The starting design was a 124-residue nanobody set against a largely helical face of a peptidoglycan-binding domain-containing protein from Aurantimonas.

Target sequence: MSPTLKERDESMDVYALQIVLGALGYCTSMDGTYGRMTTNAVSHFQEKHKLPMTGEADSRTARRIKLEIQERGRRLRSAALAAGQVA

Starting nanobody: QVQLQESGGGLVQAGESLRLSCAASGGNLEDYIMGWFRQAPGKEREFVASIDGSGVITYAMDFVKGRFTISRDNSKNTLYLQMNSLKPEDTAVYYCAALDPSKLLSERGEDLYWGQGTQVTVSS

Folding the sequences together gives this model.
């Protein structure tokens, strides 16, 4: 269970969150500091996925981010299999 | 146990190119998000580019897109950064990073690894 990350936090966990948000297509700073850009990116993620728009990366939000990045990998893999006609 | 080692840095003139490499060991990094960061003297570490396990690339805003190209070779467990049209403001220590997205924000902090850095110096 991870701690909630929020504005003004500075840590390696913030770096990790920012990298994943960027990979998902959100505009955020990637400096290990939870600033306004990161707060806005998390709020946009929360809105899209019908989570409370707190701008804070609580355990529920972090779990959903993890699921989304993993699901993207599955979607790309499925597209490759369809093109190859594999059972 | 994941280890990252950068190489390819050096001193070059403005307008020249360099190719950085990051050799990874200590695990299967195929599904990791790999990236490059840089830190200029007196400044905070900043994002340059990343590439995920599916090959999706993210570049830092507009200032590096078109000049820098990130790539990876999973058969060699290696990440690359091709830097073209180098400018003095690109002078920094360049760091390789690897993130295991399956461990994002775990309490053990085993999701993000950094290399030791390679110096790039661009003279005018």
């Amino acid at each position: 269970m991870s701690p909630t990350l929020k504005e003004r936090d500075e840590s390696m966990d913030v770096y990790a969150l920012q990298i994943v948000l960027g990979a998902l297509g959100y505009c955020t700073s990637m400096d290990g500091t939870y600033g306004r850009m990161t707060t806005n990116a998390v709020s946009h993620f929360q809105e899209k996925h019908k989570l409370p728009m707190t701008g804070e990366a609580d355990s529920r939000t972090a779990r959903r981010i993890k699921l989304e990045i993993q699901e993207r990998g599955r979607r790309l893999r499925s597209a490759a299999l369809a093109a190859g006609q594999v059972a | 146990q994941v280890q990252l080692q950068e190489s390819g840095g050096g001193l070059v003139q403005a307008g020249e190119s360099l190719r950085l490499s990051c050799a990874a060991s200590g695990g299967n990094l195929e599904d990791y998000i790999m990236g490059w960061f840089r830190q200029a003297p007196g400044k905070e570490r900043e994002f340059v580019a990343s590439i995920d396990g599916s090959g999706v690339i993210t570049y830092a805003m507009d200032f590096v897109k078109g000049r820098f190209t990130i790539s990876r070779d999973n058969s060699k467990n290696t990440l690359y950064l091709q830097m073209n049209s180098l400018k003095p403001e690109d002078t920094a220590v360049y760091y390789c990073a690897a993130l295991d997205p399956s461990k994002l924000l775990s309490e053990r902090g085993e999701d993000l690894y950094w290399g030791q850095g390679t110096q790039v110096t661009v003279s005018s």

Numbering runs sequentially along each chain, without an antibody scheme. The binder's third complementarity-determining region (CDR3) laid L99 and L104 over target A16 and V20, while framework F37 covered target Y15, I19 and M30. In CDR2, D52 formed a salt bridge with target R72. All structures and binding effects described here were computed, and none was tested experimentally. Each trial altered the best design so far, called the baseline.

Trial 1 made the CDR2 substitution D52R, and the variant was predicted to be a far weaker binder than the baseline. It could not be placed reliably on the target. Reversing the charge probably turned the attraction to target R72 into repulsion.

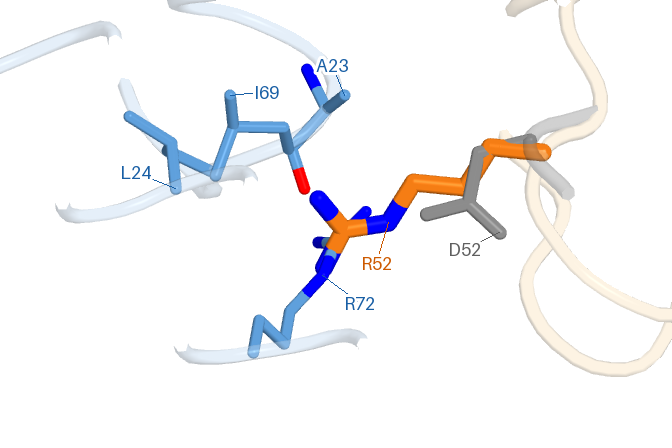
D52R laid onto the earlier pose near target A23, L24, I69 and R72, with the old side chain gray, the new one orange and target residues blue. Only one of the repeated predictions is pictured each time, with dashes for its possible hydrogen bonds; some don't hold up in repeat predictions, and the text doesn't count them.

Trial 2 introduced L99D, which was expected to make the binder far less potent. The leucine had rested on target A16, I19 and V20, and no dependable arrangement emerged for the aspartate variant. Stripping water from a carboxylate is costly, and this nonpolar patch presumably offered nothing in return.

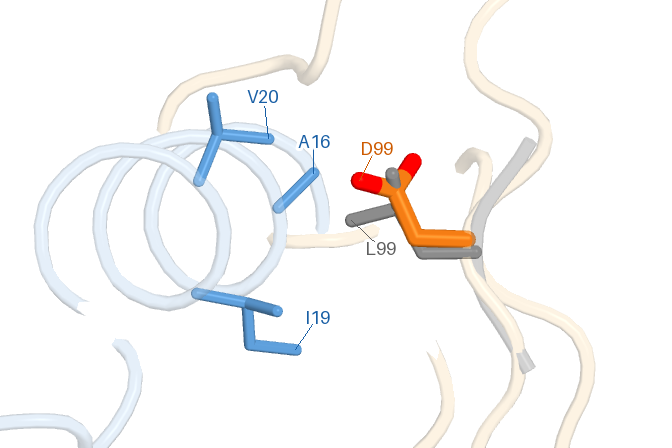
L99D laid onto the earlier pose beside target A16, I19 and V20.

Trial 3 combined S54N with L99K, and computationally this binder fared far worse than the baseline. Binder S54 had touched target L76, but the variant's contacts could not be established. Although the substitutions were not separated, the result suggested that position 99 tolerated neither charge.

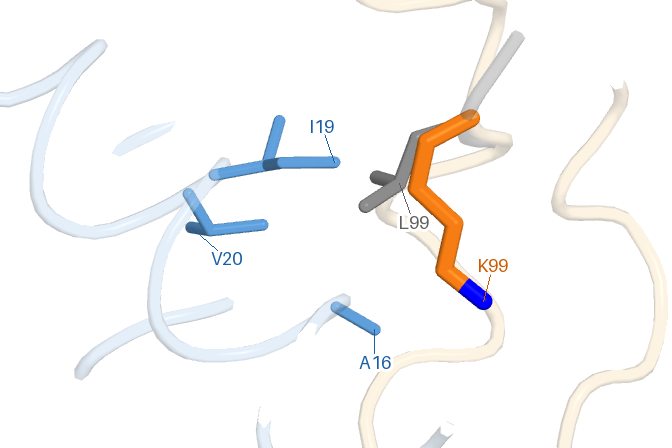
L99K with target A16, I19 and V20.

Trial 4 placed S102E in CDR3, giving an equally good binder by prediction. The serine had only grazed target K66 and Q70, whereas the glutamate lay against Q70 and hydrogen-bonded to it. Such a bond may merely replace one made with water, and the baseline was kept.

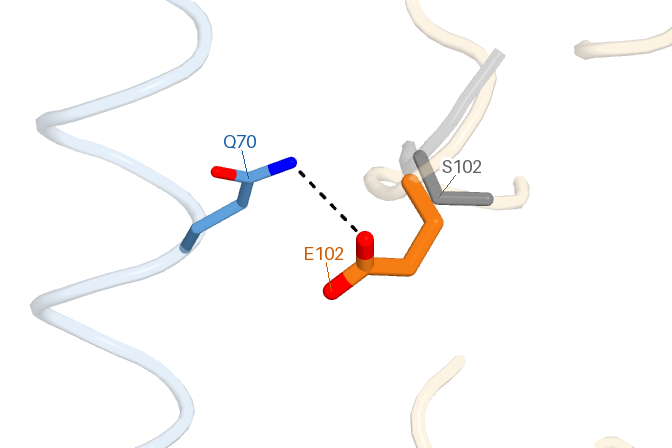
S102E with target Q70.

Trial 5 paired S102T with L105D, leaving modeled potency about the same. Binder T102 gained a backbone hydrogen bond to target K66. Binder D105 gave up the leucine's packing on target L5 and D13, but formed a salt bridge with target K66 and a backbone hydrogen bond to target S2. Polar gains may have offset lost packing; neither substitution was retained.

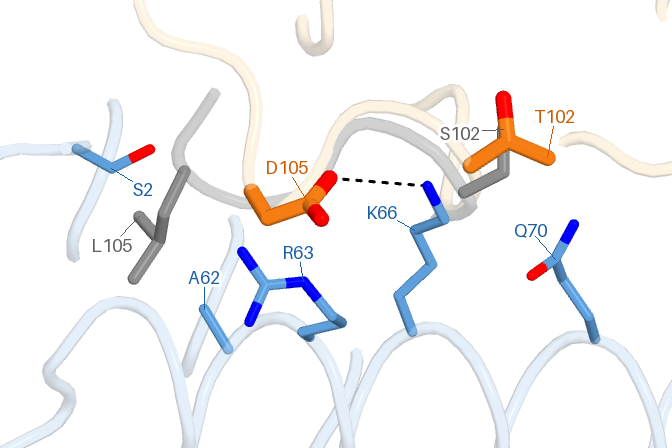
L105D and S102T near target S2, A62, R63, K66 and Q70, with the old binder laid onto the new pose.

Trial 6 tested L104Q, whose computed binding compared unfavorably with the baseline. The leucine had nestled among target A16, V20 and I65. The variant's placement was uncertain, but a polar amide was probably a poor match for those hydrocarbon side chains.

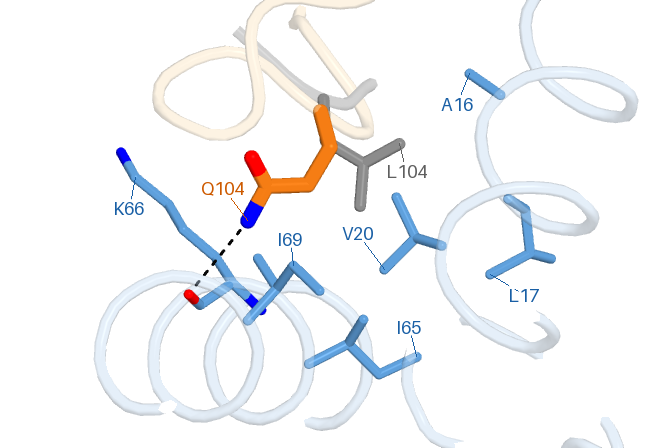
L104Q amid target A16, L17, V20, I65, K66 and I69.

Trial 7 made L105I, and the variant was predicted to bind about as well as the baseline, which stayed in place. Isoleucine kept the packing on target L5 and A62, lost that on target D13 and added a backbone hydrogen bond to target S2. This position appeared accommodating.

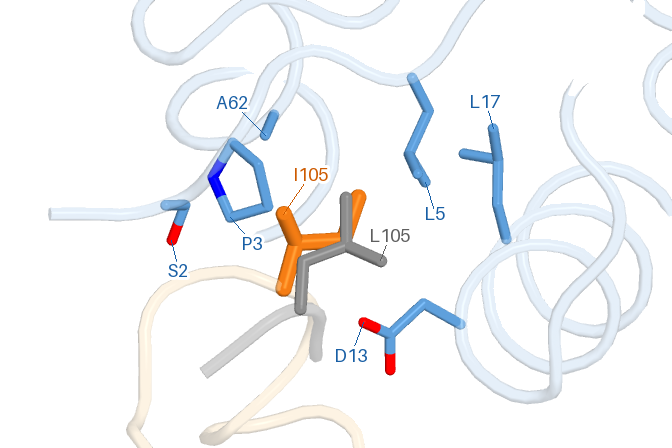
L105I with target S2, P3, L5, D13, L17 and A62.

Trial 8 introduced T58Q in CDR2, which was expected to render the binder more potent. Threonine had scarcely reached target G22 and A23; the longer glutamine lay against G22 and hydrogen-bonded to the backbone of target I19. Framework F47 also engaged target Y15 and I19, and binder E44 no longer sat near the like-charged target D31, although CDR3 lost some packing. The extra reach may have seated the binder better. This variant became the baseline.

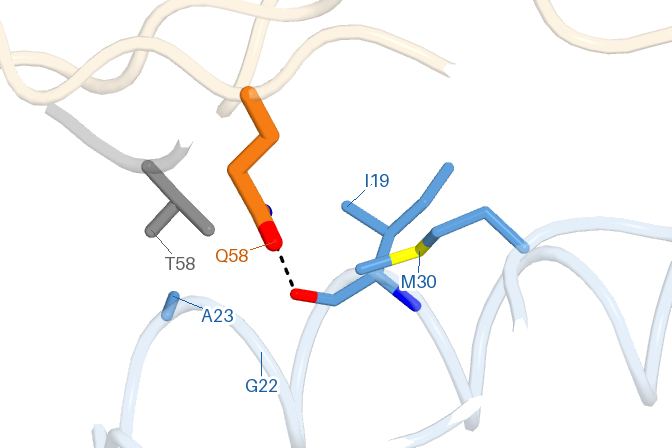
T58Q with target I19, G22, A23 and M30.

Trial 9 combined S54I and P101V, and in the model this binder compared favorably with the new baseline. Binder position 54 extended its packing from target L76 to R72 as well, and position 101 from target I69 to K66. Arginine and lysine have long hydrocarbon stems that can support branched nonpolar side chains. Binder S106 and G109 also gained backbone hydrogen bonds to target S2 and D13, respectively. Both substitutions were carried forward, though neither could be credited alone.

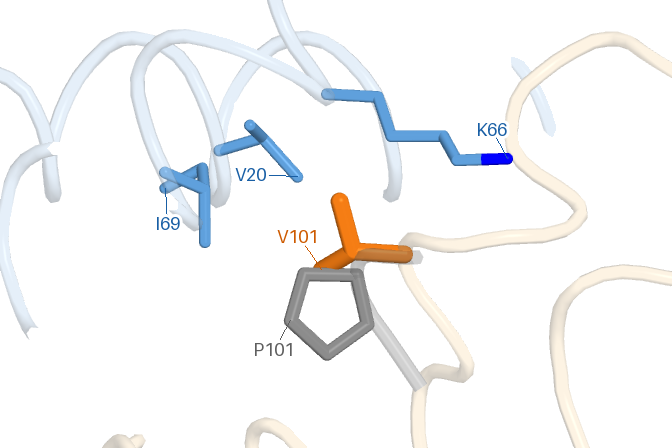
P101V with target V20, K66 and I69.

Trial 10 joined D52I to Q58I, producing a far weaker predicted binder than the baseline. Binder I52 touched target A23 in place of the salt bridge to target R72. Binder I58 made no lasting contact, forfeiting the hydrogen bond to target I19. Either loss could have mattered, since isoleucine can supply neither polar interaction, and a new salt bridge from binder E30 to target R77 evidently did not compensate.

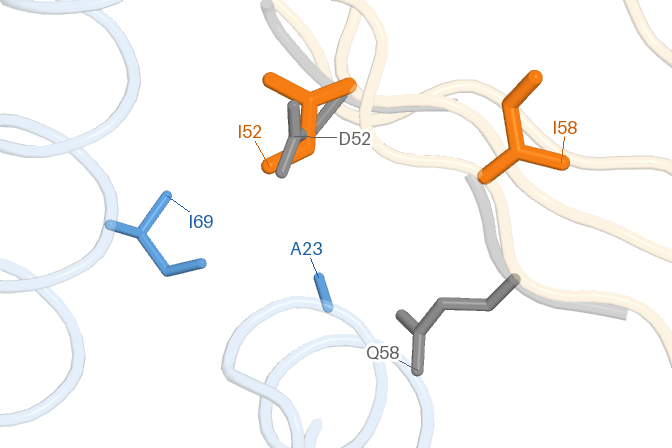
Q58I and D52I near target A23 and I69, with the old binder laid onto the new pose.

Trial 11 made L112F in CDR3, which raised the binder's expected potency. In the baseline, leucine had covered target M12 and A16; phenylalanine kept both and also reached target Y15 and I19. The broad ring probably filled out this hydrophobic helix face more completely. Although binder L105 shifted its contacts and lost its bond to target S2, the substitution joined the baseline.

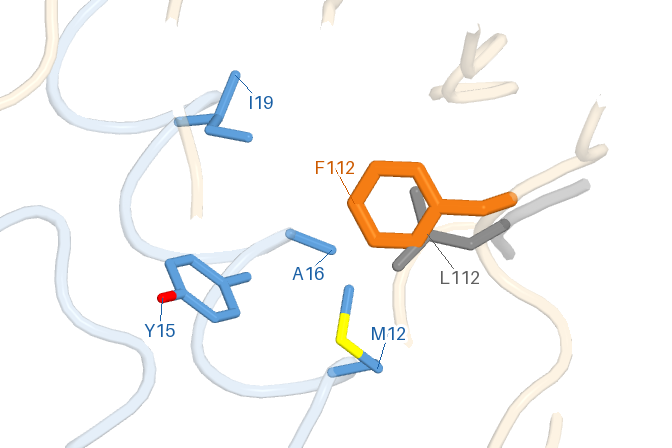
L112F with target M12, Y15, A16 and I19.

Trial 12 tested S106V in CDR3, and computationally it bound comparably to the baseline. Valine preserved the backbone hydrogen bond to target S2 but lost the serine's bond to target K66, suggesting that the hydroxyl contributed little. The serine was retained.

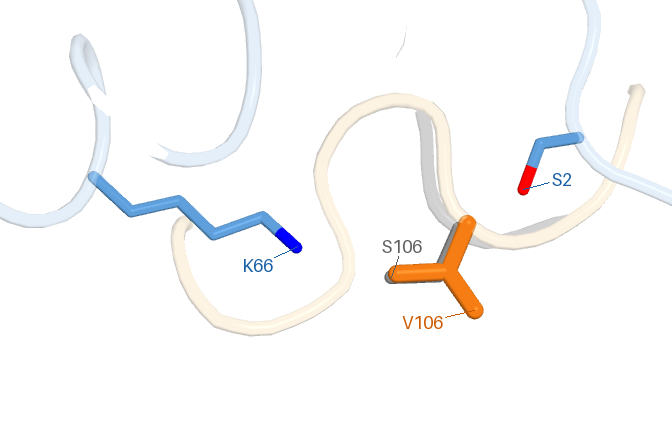
S106V with target S2 and K66.

Trial 13 combined L99S with S106Q, and the variant was predicted to be the weaker binder. Binder S99 only brushed target A16, where leucine had covered target A16, I19 and V20. Binder Q106 lost the bonds to target S2 and K66. Earlier trials made the missing leucine the likelier cause, but this pairing could not prove it.

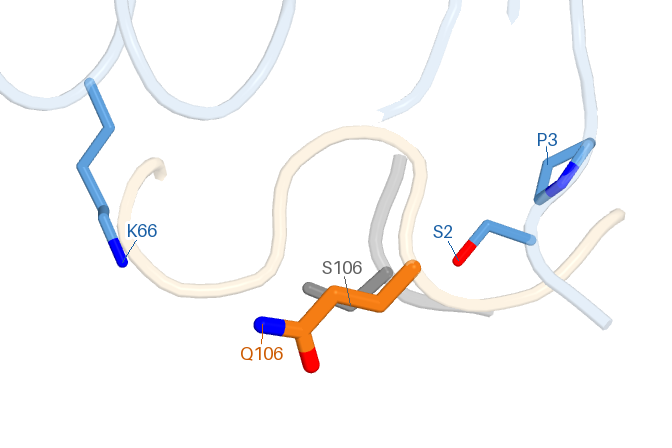
S106Q with target S2, P3 and K66.

Trial 14 paired S106V with D111N, leaving expected potency level with the baseline. Binder D111 had sat near the like-charged target D13, and asparagine hydrogen-bonded to it instead. Meanwhile, binder V106 lost the bonds to target S2 and K66, and binder L99 slipped off target V20. The relief of repulsion was perhaps small or offset, and the pair was set aside.

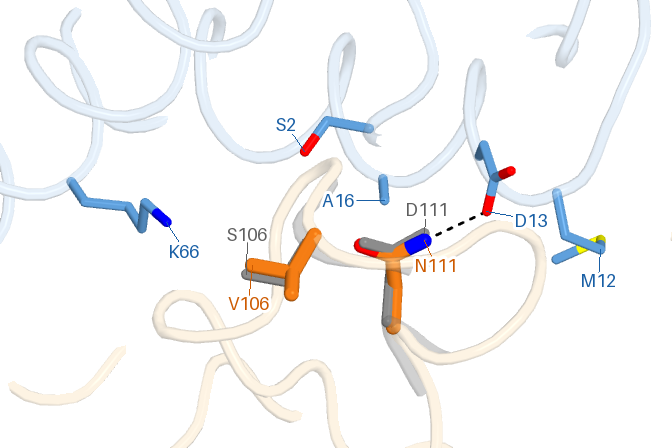
S106V and D111N with target S2, M12, D13, A16 and K66.

Trial 15 reversed a CDR3 charge with E107R, and computed binding remained comparable to the baseline, which was kept. Glutamate had hydrogen-bonded to the backbone of target M1, while arginine merely skimmed target P3 and D13. A bond to a potentially mobile chain end was probably worth little.

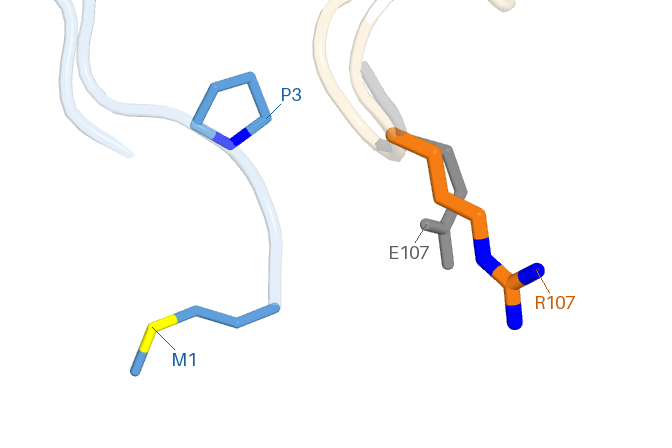
E107R with target M1 and P3.

Trial 16 made L104F, modeled as an equally good binder. The ring kept the leucine's partners and added target L17 and A62, but binder I33 lost its packing on target V20, and binder V101 and S106 lost contacts with target K66. The extra bulk seemed to redistribute contacts without net benefit, so leucine stayed.

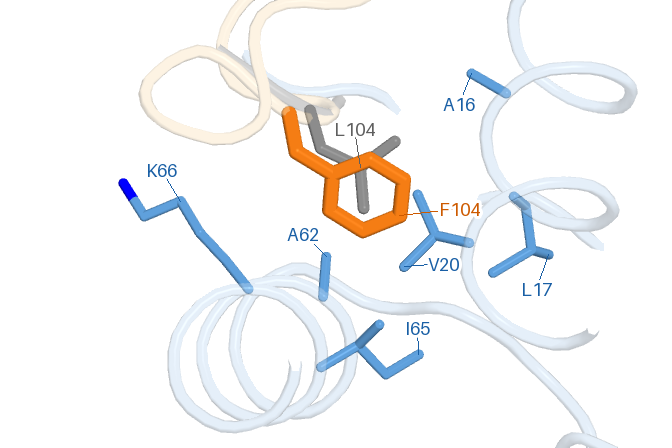
L104F amid target A16, L17, V20, A62, I65 and K66.

Trial 17 introduced L99F, which was expected to render the binder less potent. Phenylalanine still met target A16 and V20 but no longer I19. Binder F37 also lost target I19, while binder I33 and L104 lost target V20. The ring probably crowded a closely fitted cluster.

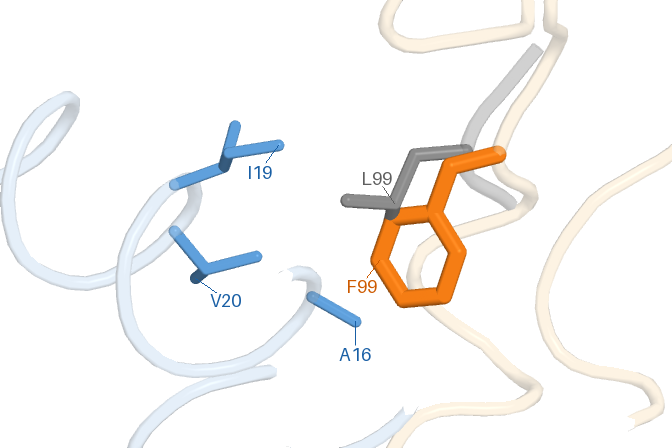
L99F with target A16, I19 and V20.

Trial 18 tested S106Y, and computationally the binder matched the baseline. Tyrosine gave up the bonds to target S2 and K66 and made only glancing contact with the target's N-terminus, while binder R108 settled against target P3. Position 106 again appeared permissive, and the substitution was not kept.

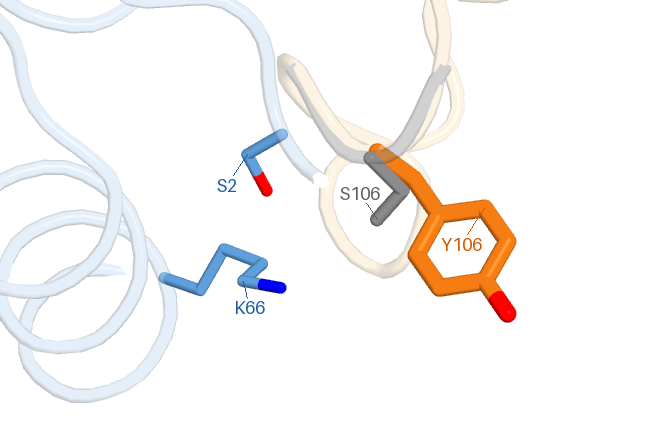
S106Y with target S2 and K66.

The best design overall came from trial 11 and carried S54I, T58Q, P101V and L112F. It was predicted to bind far better than the starting design, with a confidently modeled interface.

Final nanobody: QVQLQESGGGLVQAGESLRLSCAASGGNLEDYIMGWFRQAPGKEREFVASIDGIGVIQYAMDFVKGRFTISRDNSKNTLYLQMNSLKPEDTAVYYCAALDVSKLLSERGEDFYWGQGTQVTVSS

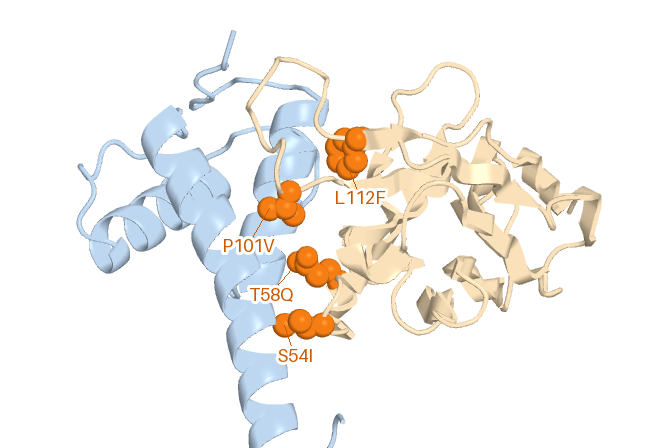
The whole final complex, with the target pale blue, the binder pale orange and side chains that differ from the start as orange spheres.

Taken together, the predictions favored close hydrophobic coverage of target M12, Y15, A16, I19 and V20, supported by binder I33, F37, F47 and W114. Size mattered position by position: the binder did best with leucine at 99, accepted leucine or phenylalanine at 104, and gained from phenylalanine at 112. Around this core, the models favored glutamine at 58 to reach the target backbone, aspartate at 52 opposite target R72, and branched nonpolar residues at 54 and 101, tested only as a pair.

The predictions argued against charge or an aromatic ring at binder position 99, and probably a small polar residue there too. They also disfavored a polar amide at 104, positive charge at 52, and isoleucine at 52 and 58 together. Binder positions 102, 105, 106, 107 and 111 accepted some substitutions without predicted gain, so an added contact there was not in itself a reason to expect tighter binding.